Biochemist: The target is dynein light chain from Ascaridoidea: MEQKLRVSLTVSKMTSDMEQDAIACAKIAAVKYQSKSDIAAYVREQFDKRYMPRWHCIVADDFGYSVVPDPMNYICFELGSYGVLLFKSG

The starting antibody Fv, numbered sequentially along each chain, is: VH: QVQLVESGGGVVQPGRSLRLSCAASGFTFSLYAMHWVRQAPGKGLEWVAVMAATGSNADYVDSVKGRFTISRDNSKNTLYLQMNRLRAEDTAVYYCARLVQDDDDDDDDDGDDYGDVWGQGTTVTVSS VL: DIQMTQSPSSLSASVGDRVTITCRASQGDIEYFGWYQQKPGKAPKRLIYAVDNLASGVPSRFSGSGSGTEFTLTISSVQPEDFVTYYCLQLESPPATFGGGTKVEIK

Modelled complex:
């Protein structure tokens, strides 16, 4: 059973299919793993498989960031108390 | 078992078109980027194109841009390569491949835990 | 685009020899890098992924090393079935690129 975690999009610059994949991957990882770095690694690895390297993922409670992603390859959202940043930059 | 099977190769004249197909089985096709790789007779491997898992993004080697179109139909577990305005230098065996740079992290015998998967190839010959 | 320069293009070895093959990238700090083996008339087979990780079912005599732009495949004690062709591949940045190949021949 997955915990019912609230999702709140902060920024999405990707297709709706990719957006749904990012959210689904993060939900699965949050159930499977205890550490934020394991959650980030899972999400990144899934996106490398699906959308080609080089994906990057940050999972933290609160963070600032400045990135220059490849076009249409960028999402930032909240999943429960986690902030999730996922982007491709190569 | 995890399998990729190419078809659609043949002998054609320069300037003509061919469409290659690659049928996938034994894994969740829609979760992987898929590639075409070719090998001219007596030559090395050349990467040709990639299609992202959802069919939303493609990239190509420069020599085929504008002539080749990669596509996929996830409902049919099939990858395609439409090859237009064929040239003699396009003569090659064309492989369909799942290429990943992550581990084979599952010891299960069901076959979906292996990183790379390659087809047997289909031969395209472009000659006058 | 990232060019992969693979050397040597061919080499001769005896069974039991240590064999070293190198690839140099024209640019980048490459981590999505692999080594492939190809037997005549067959599709390539992945030996090494992510620079230095051995693929499942690949004998432990194969190893990969390197970082940044320079990478090495080593066969610690070459066996009769290893006298085939080897390629490196970068998947770091499209277009992906293979090295030119190394044919390992029996001396």
């Amino acid at each position: 059973m997955e915990q019912k975690l609230r999702v709140s999009l902060t920024v999405s610059k990707m297709t709706s299919d990719m957006e749904q994949d990012a959210i689904a991957c993060a939900k699965i990882a949050a159930v499977k793993y205890q550490s934020k770095s394991d959650i980030a690694a899972y999400v990144r690895e899934q996106f490398d498989k699906r959308y080609m390297p080089r994906w990057h993922c940050i999972v933290a409670d609160d963070f600032g960031y400045s990135v220059v992603p490849d076009p249409m390859n960028y999402i930032c959202f909240e999943l429960g108390s986690y902030g999730v940043l996922l982007f491709k930059s190569g | 078992q995890v399998q990729l099977v190419e078809s659609g190769g043949g002998v054609v004249q320069p300037g003509r078109s061919l469409r290659l197909s690659c049928a996938a089985s034994g894994f969740t096709f829609s979760l992987y980027a898929m590639h075409w790789v070719r090998q001219a007779p007596g030559k090395g491997l050349e990467w040709v194109a990639v299609m992202a898992a959802t069919g939303s993004n493609a990239d190509y080697v420069d020599s085929v841009k504008g002539r080749f179109t990669i596509s996929r139909d996830n409902s049919k577990n099939t990858l395609y390569l439409q090859m237009n305005r064929l040239r003699a230098e396009d003569t090659a065996v064309y492989y369909c491949a799942r290429l990943v740079q992550d581990d084979d992290d599952d010891d299960d015998d069901d076959g979906d835990d292996y990183g790379d998967v390659w087809g047997q190839g289909t031969t395209v010959t472009v000659s006058s | 685009d990232i060019q992969m320069t693979q050397s040597p293009s061919s080499l001769s070895a005896s069974v039991g020899d240590r064999v070293t093959i190198t690839c140099r990238a024209s640019q980048g700090d490459i981590e999505y890098f692999g080594w492939y083996q190809q037997k005549p008339g067959k599709a390539p087979k992945r030996l090494i992924y992510a620079v230095d990780n051995l693929a499942s079912g690949v004998p432990s005599r194969f190893s990969g090393s390197g970082s940044g732009t320079e990478f090495t495949l080593t066969i610690s004690s070459v066996q009769p079935e290893d006298f085939v062709t080897y390629y490196c591949l970068q998947l770091e940045s499209p277009p992906a690129t293979f090295g030119g190949g190394t044919k390992v021949e029996i001396k």

Structural biologist: Every structure and outcome here is computed, and none has experimental confirmation.

Biochemist: How does heavy p.Tyr32Lys/p.Val50Leu/p.Asn57Gly compare in affinity with the starting design, our reference?

Structural biologist: It is predicted to fall short. In the reference, heavy Tyr32 packs against target Lys49, heavy Val50 against target Met52, and heavy Asn57 has no steady contact. Lysine beside lysine could repel, but the candidate has no reliable pose, and no single mutation can be blamed.

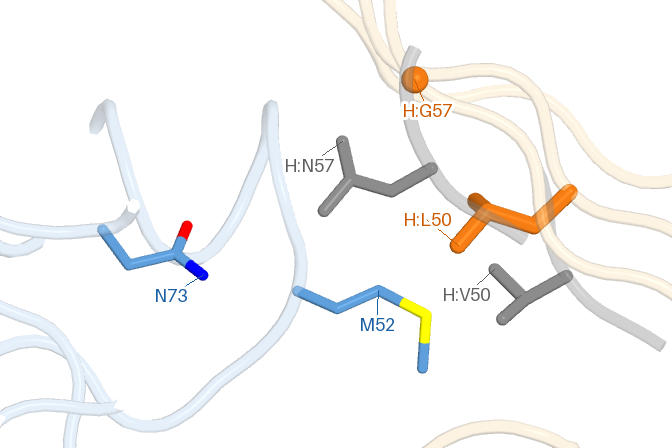
Heavy p.Val50Leu/p.Asn57Gly with target Met52 and Asn73, showing old side chains in gray, new ones in orange and target residues in blue. Each close-up shows one of several predicted models, with close polar atoms joined by dashes; the text goes by what most predictions agree on, which may be fewer bonds.

Biochemist: Would heavy p.Leu31Gln make a stronger or weaker candidate?

Structural biologist: Neither; predicted binding is equivalent. Both side chains at this CDR-H1 position lie against target Arg50, so that contact apparently doesn't require a hydrophobic residue. The reference stays.

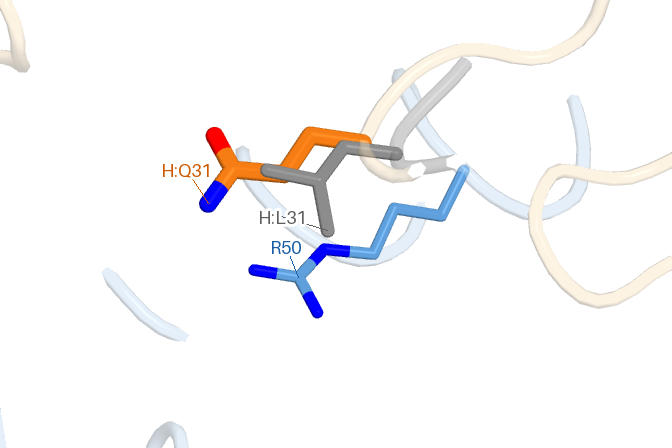
Heavy p.Leu31Gln with target Arg50.

Biochemist: Predict the consequence of heavy p.Tyr32Lys/p.Thr54Ser with light p.Tyr32Arg for target engagement.

Structural biologist: Probably weaker engagement, with no dependable pose. Besides the heavy tyrosine, this replaces heavy Thr54, which rests on target Asp17 and Tyr51. It also removes light Tyr32, which hydrogen-bonds to target Arg44 and Asp48 and packs against Asp48, Pro53 and Arg54. Any of these could matter.

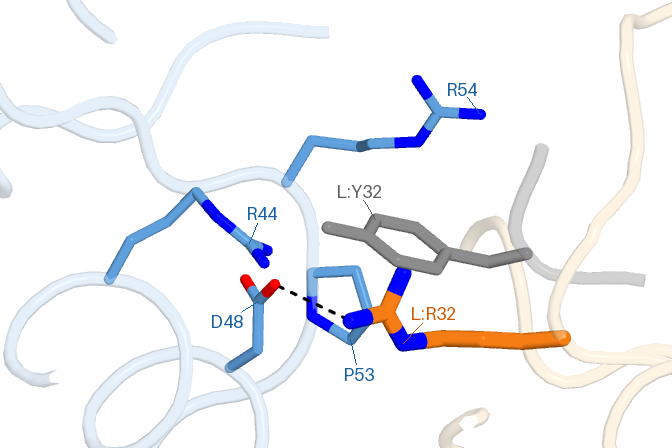
Light p.Tyr32Arg with target Arg44, Asp48, Pro53 and Arg54.

Biochemist: What does heavy p.Gln101Pro do to binding?

Structural biologist: It strengthens predicted binding and becomes the reference. The CDR-H3 glutamine has no steady partner, whereas proline packs against target Asp48 and Pro53. Its ring likely supplies a compact contact surface and may stiffen the loop.

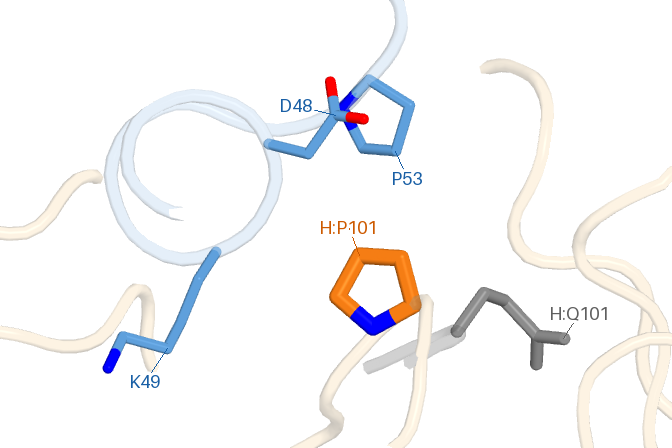
Heavy p.Gln101Pro with target Asp48, Lys49 and Pro53.

Biochemist: On this background, does heavy p.Leu31Gln weaken the interaction?

Structural biologist: No, the modelled interaction is essentially unaffected, so the reference stands. Leucine now only grazes target Lys49 and Arg50, while glutamine packs against Arg50. A salt bridge from heavy Asp109 to target Lys32 disappears without evident net cost.

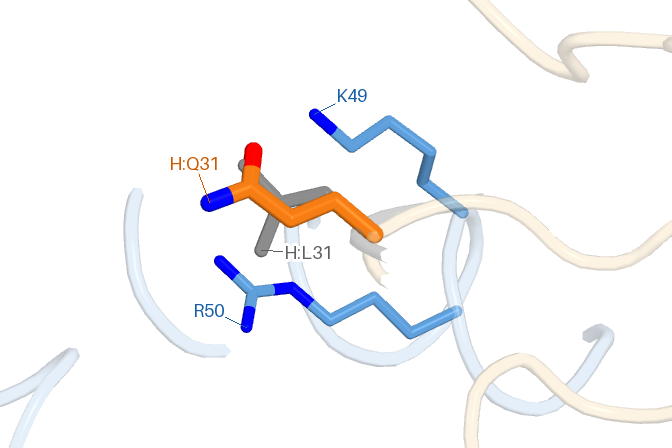
Heavy p.Leu31Gln with target Lys49 and Arg50.

Biochemist: I'm deciding whether to order heavy p.Ala52Phe. Does it bind better or worse?

Structural biologist: Worse; predicted binding drops. Either CDR-H2 residue contacts target Tyr51 and Met52, but the rigid ring seems to disturb its surroundings. Light Leu91 gains contact with target Met52 while heavy Ala33 loses it. Light Tyr32 stops packing against target Asp48, and the heavy Asp109 bridge goes.

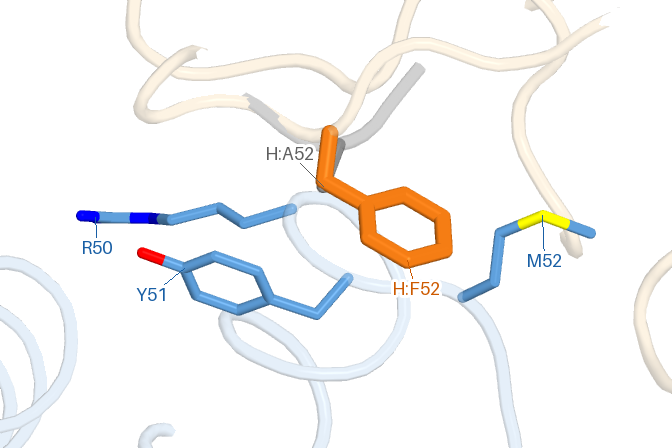
Heavy p.Ala52Phe with target Arg50, Tyr51 and Met52.

Biochemist: How does light p.Tyr32Gly/p.Pro94Tyr compare with the reference in affinity?

Structural biologist: It falls far short in the prediction, with no trustworthy pose. Glycine removes the ring and hydroxyl serving target Arg44, Asp48, Pro53 and Arg54, a plausible cause. However, light Pro94, which brushes target Pro53, becomes much bulkier at the same time.

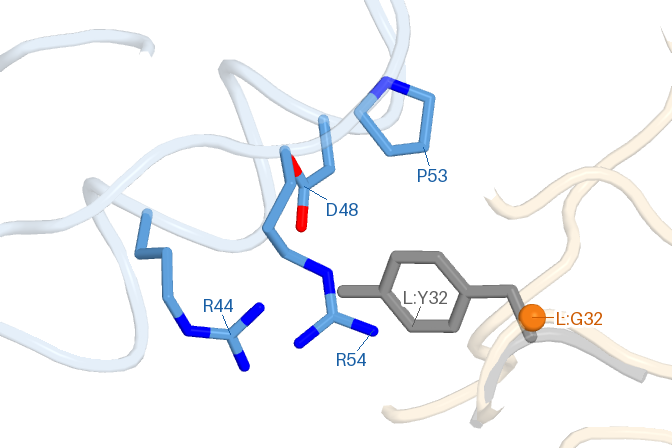
Light p.Tyr32Gly, laid onto the earlier design's pose, with target Arg44, Asp48, Pro53 and Arg54.

Biochemist: Would heavy p.Leu31Glu/p.Ala52Thr/p.Pro101Asn be stronger or weaker?

Structural biologist: Neither, by the prediction, so it isn't kept. Heavy Glu31 forms a salt bridge with target Arg50. Heavy Thr52 retains target Tyr51 but loses Met52, heavy Asn101 gives up the proline's packing, and the heavy Asp109 bridge is lost. Gains and losses may cancel.

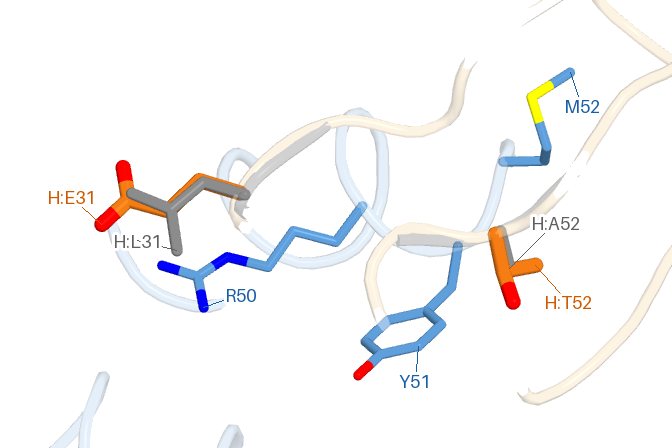
Heavy p.Ala52Thr/p.Leu31Glu with target Arg50, Tyr51 and Met52.

Biochemist: Predict how heavy p.Leu31Met/p.Pro101Ile/p.Asp109Ala affects engagement.

Structural biologist: Probably weaker engagement. Heavy Met31 only skims target Gln46 and Arg50, heavy Ile101 keeps target Pro53 but loses Asp48, and heavy Ala109 cannot pair with target Lys32. That bridge has vanished before without a net penalty, so it may not be the explanation.

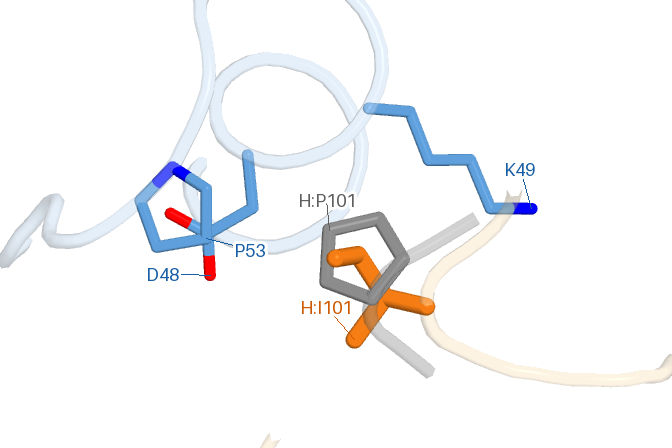
Heavy p.Pro101Ile with target Asp48, Lys49 and Pro53.

Biochemist: What does heavy p.Ala53Phe do to binding?

Structural biologist: It greatly weakens predicted binding, leaving no credible pose. This CDR-H2 alanine packs against target Arg50, and their backbones share a hydrogen bond. Such a close approach probably leaves no room for a ring.

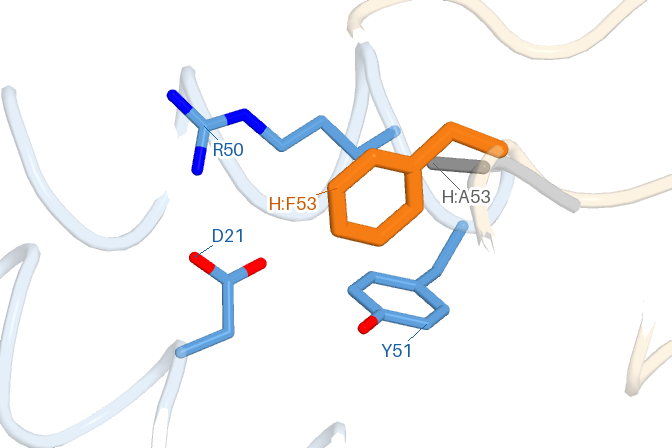
Heavy p.Ala53Phe with target Asp21, Arg50 and Tyr51.

Biochemist: Does heavy p.Ala53Glu weaken the interaction?

Structural biologist: Yes, severely, in the prediction, and again the pose is unresolved. Glutamate could in principle pair with target Arg50. Since both aromatic and acidic replacements fare badly, I infer that the backbone contact needs a small side chain.

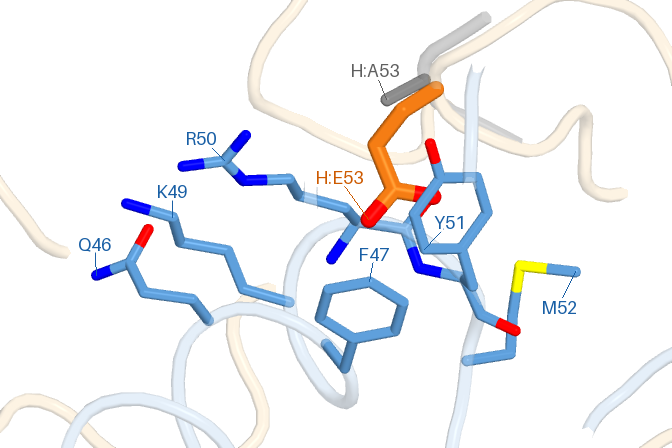
Heavy p.Ala53Glu, laid onto the earlier design's pose, with target Gln46, Phe47, Lys49, Arg50, Tyr51 and Met52.

Biochemist: Suppose I order heavy p.Leu31Gln with light p.Ala96Val. Is that better or worse?

Structural biologist: Better; predicted binding improves, and this becomes the reference. Heavy Gln31 packs against target Arg50, and heavy Pro101 gains target Lys49. In CDR-L3, valine just reaches target Met52, where alanine has no steady contact. The glutamine alone is neutral, which points to the valine, by itself or in combination.

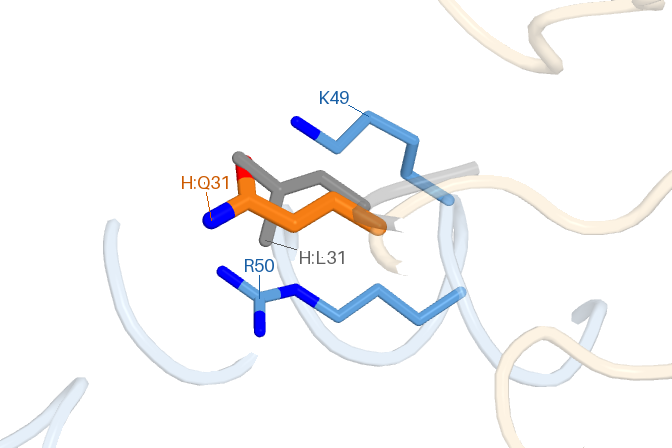
Heavy p.Leu31Gln with target Lys49 and Arg50.

Biochemist: How does heavy p.Ala52Gln compare in affinity?

Structural biologist: It is predicted to outperform the reference and takes its place. Glutamine keeps alanine's packing against target Tyr51 and adds a hydrogen bond to that residue's backbone. Unlike phenylalanine, a flexible polar side chain apparently can use the available space.

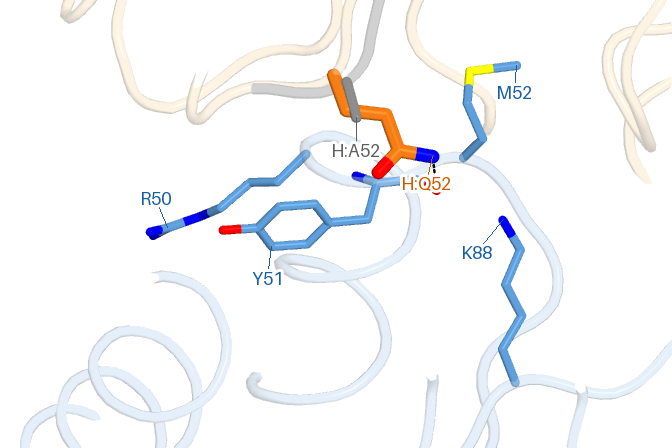
Heavy p.Ala52Gln with target Arg50, Tyr51, Met52 and Lys88.

Biochemist: Would heavy p.Val50Trp be a stronger or weaker candidate?

Structural biologist: Much weaker, the prediction suggests. Valine packs against target Met52; tryptophan reaches Tyr51 too, and light Leu91 gains contact with target Met52. But heavy Gln52 loses its hydrogen bond. The large ring probably distorts a snug fit despite the extra packing.

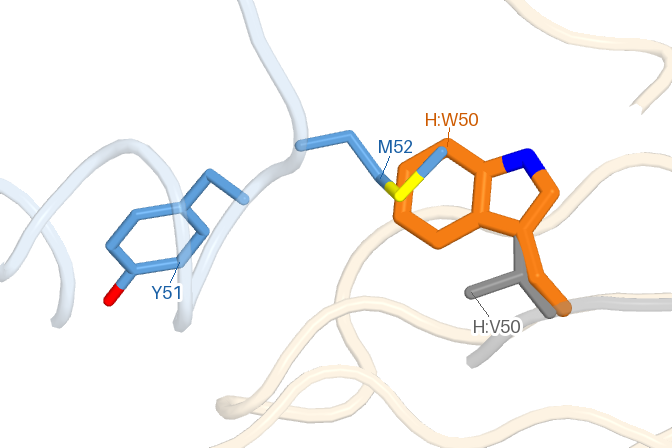
Heavy p.Val50Trp with target Tyr51 and Met52.

Biochemist: Predict the consequence of heavy p.Asp102Ala.

Structural biologist: Probably no change in engagement, so aspartate stays. It pairs with target Lys49 in the starting design, but now sits near the like-charged target Glu45. Alanine removes that encounter and makes no steady contact, while light Glu31 loses its packing against target Arg54. The effects may be small or offsetting.

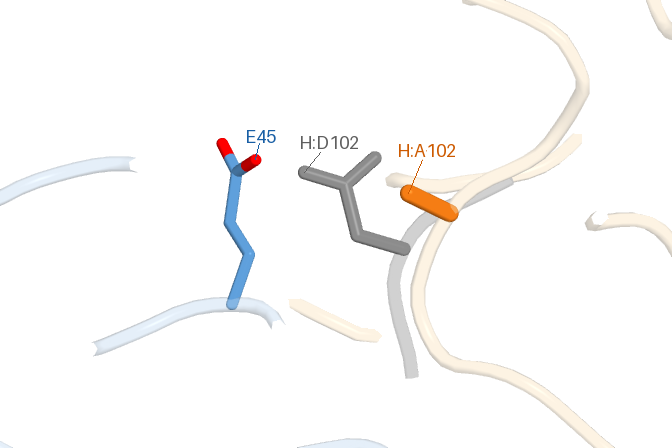
Heavy p.Asp102Ala with target Glu45.

Biochemist: What does heavy p.Val50Phe/p.Pro101Ile with light p.Leu91Tyr do to binding?

Structural biologist: It sharply weakens predicted binding, and no convincing pose emerges. Heavy Val50 and light Leu91, both beside target Met52, become aromatic, while heavy Pro101 is removed from target Asp48, Lys49 and Pro53. Crowding would fit the tryptophan result, though the mutations can't be separated.

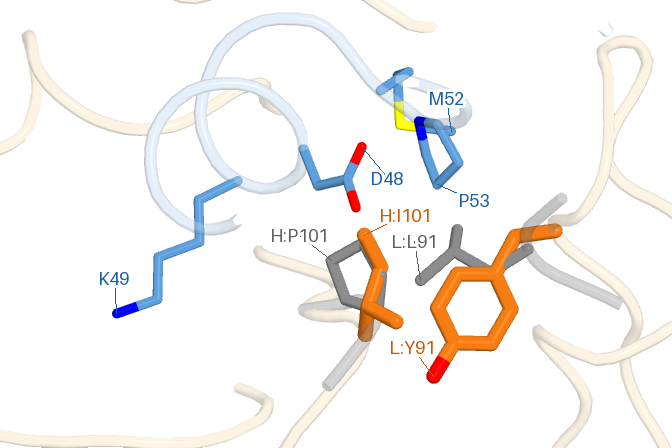
Heavy p.Pro101Ile and light p.Leu91Tyr with target Asp48, Lys49, Met52 and Pro53.

Biochemist: Does light p.Glu31Tyr/p.Val51Gly/p.Glu92Asp weaken the interaction?

Structural biologist: No, the modelled interaction tightens, giving a new reference. Light Asp92 preserves the salt bridge to target Arg54 with a shorter side chain. Light Tyr31 touches that arginine less than glutamate does, and light position 51 has no steady contact either way. These contacts don't explain the gain.

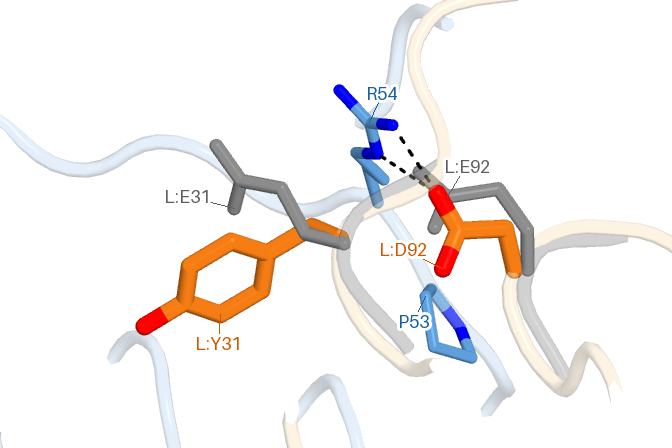
Light p.Glu92Asp/p.Glu31Tyr with target Pro53 and Arg54.

Biochemist: If I order heavy p.Ala53Pro/p.Thr54Arg, should I expect better or worse binding?

Structural biologist: Far worse; predicted binding drops and the pose becomes uncertain. Proline lacks an amide hydrogen and restricts the backbone, which could disrupt the bond to target Arg50. Arginine adds bulk and charge where threonine meets target Asp17 and Tyr51. Either could be responsible.

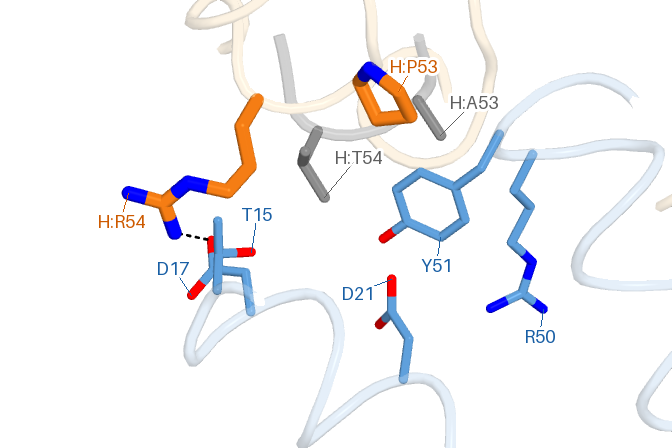
Heavy p.Thr54Arg/p.Ala53Pro with target Thr15, Asp17, Asp21, Arg50 and Tyr51.

Biochemist: Which design comes out best overall?

Structural biologist: The one carrying heavy p.Leu31Gln/p.Ala52Gln/p.Gln101Pro and light p.Glu31Tyr/p.Val51Gly/p.Glu92Asp/p.Ala96Val. It has a confidently modelled interface and is predicted to bind far better than the start: VH: QVQLVESGGGVVQPGRSLRLSCAASGFTFSQYAMHWVRQAPGKGLEWVAVMQATGSNADYVDSVKGRFTISRDNSKNTLYLQMNRLRAEDTAVYYCARLVPDDDDDDDDDGDDYGDVWGQGTTVTVSS VL: DIQMTQSPSSLSASVGDRVTITCRASQGDIYYFGWYQQKPGKAPKRLIYAGDNLASGVPSRFSGSGSGTEFTLTISSVQPEDFVTYYCLQLDSPPVTFGGGTKVEIK

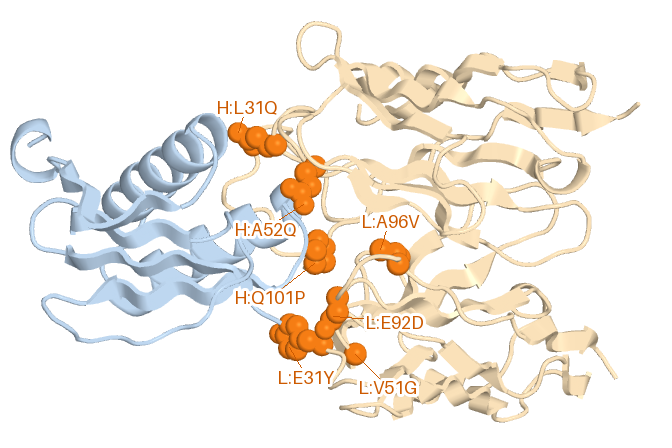
The whole final complex, with the target pale blue, the binder pale orange and side chains that differ from the start as orange spheres.

Biochemist: What does this target want from a binder?

Structural biologist: The predictions favor a close fit around target Asp48 through Arg54, where a helix runs through a loop into a strand. Heavy Ala33 and Ala53 make backbone hydrogen bonds to target Lys49 and Arg50, and heavy position 53 should stay small. Heavy position 52 suits a flexible polar residue reaching the target Tyr51 backbone, and heavy 101 suits proline. Target Met52 favors modest hydrophobic neighbors such as heavy Val50 and probably light Val96.

The favored designs also keep both Tyr32 residues, heavy Thr54 and an acid at light 92 facing target Arg54, although none of these is varied alone. Heavy positions 31 and 102 look tolerant. The predictions argue against aromatic bulk at heavy 50, 52 and 53, and against adding packing at the expense of the hydrogen bonds along this stretch.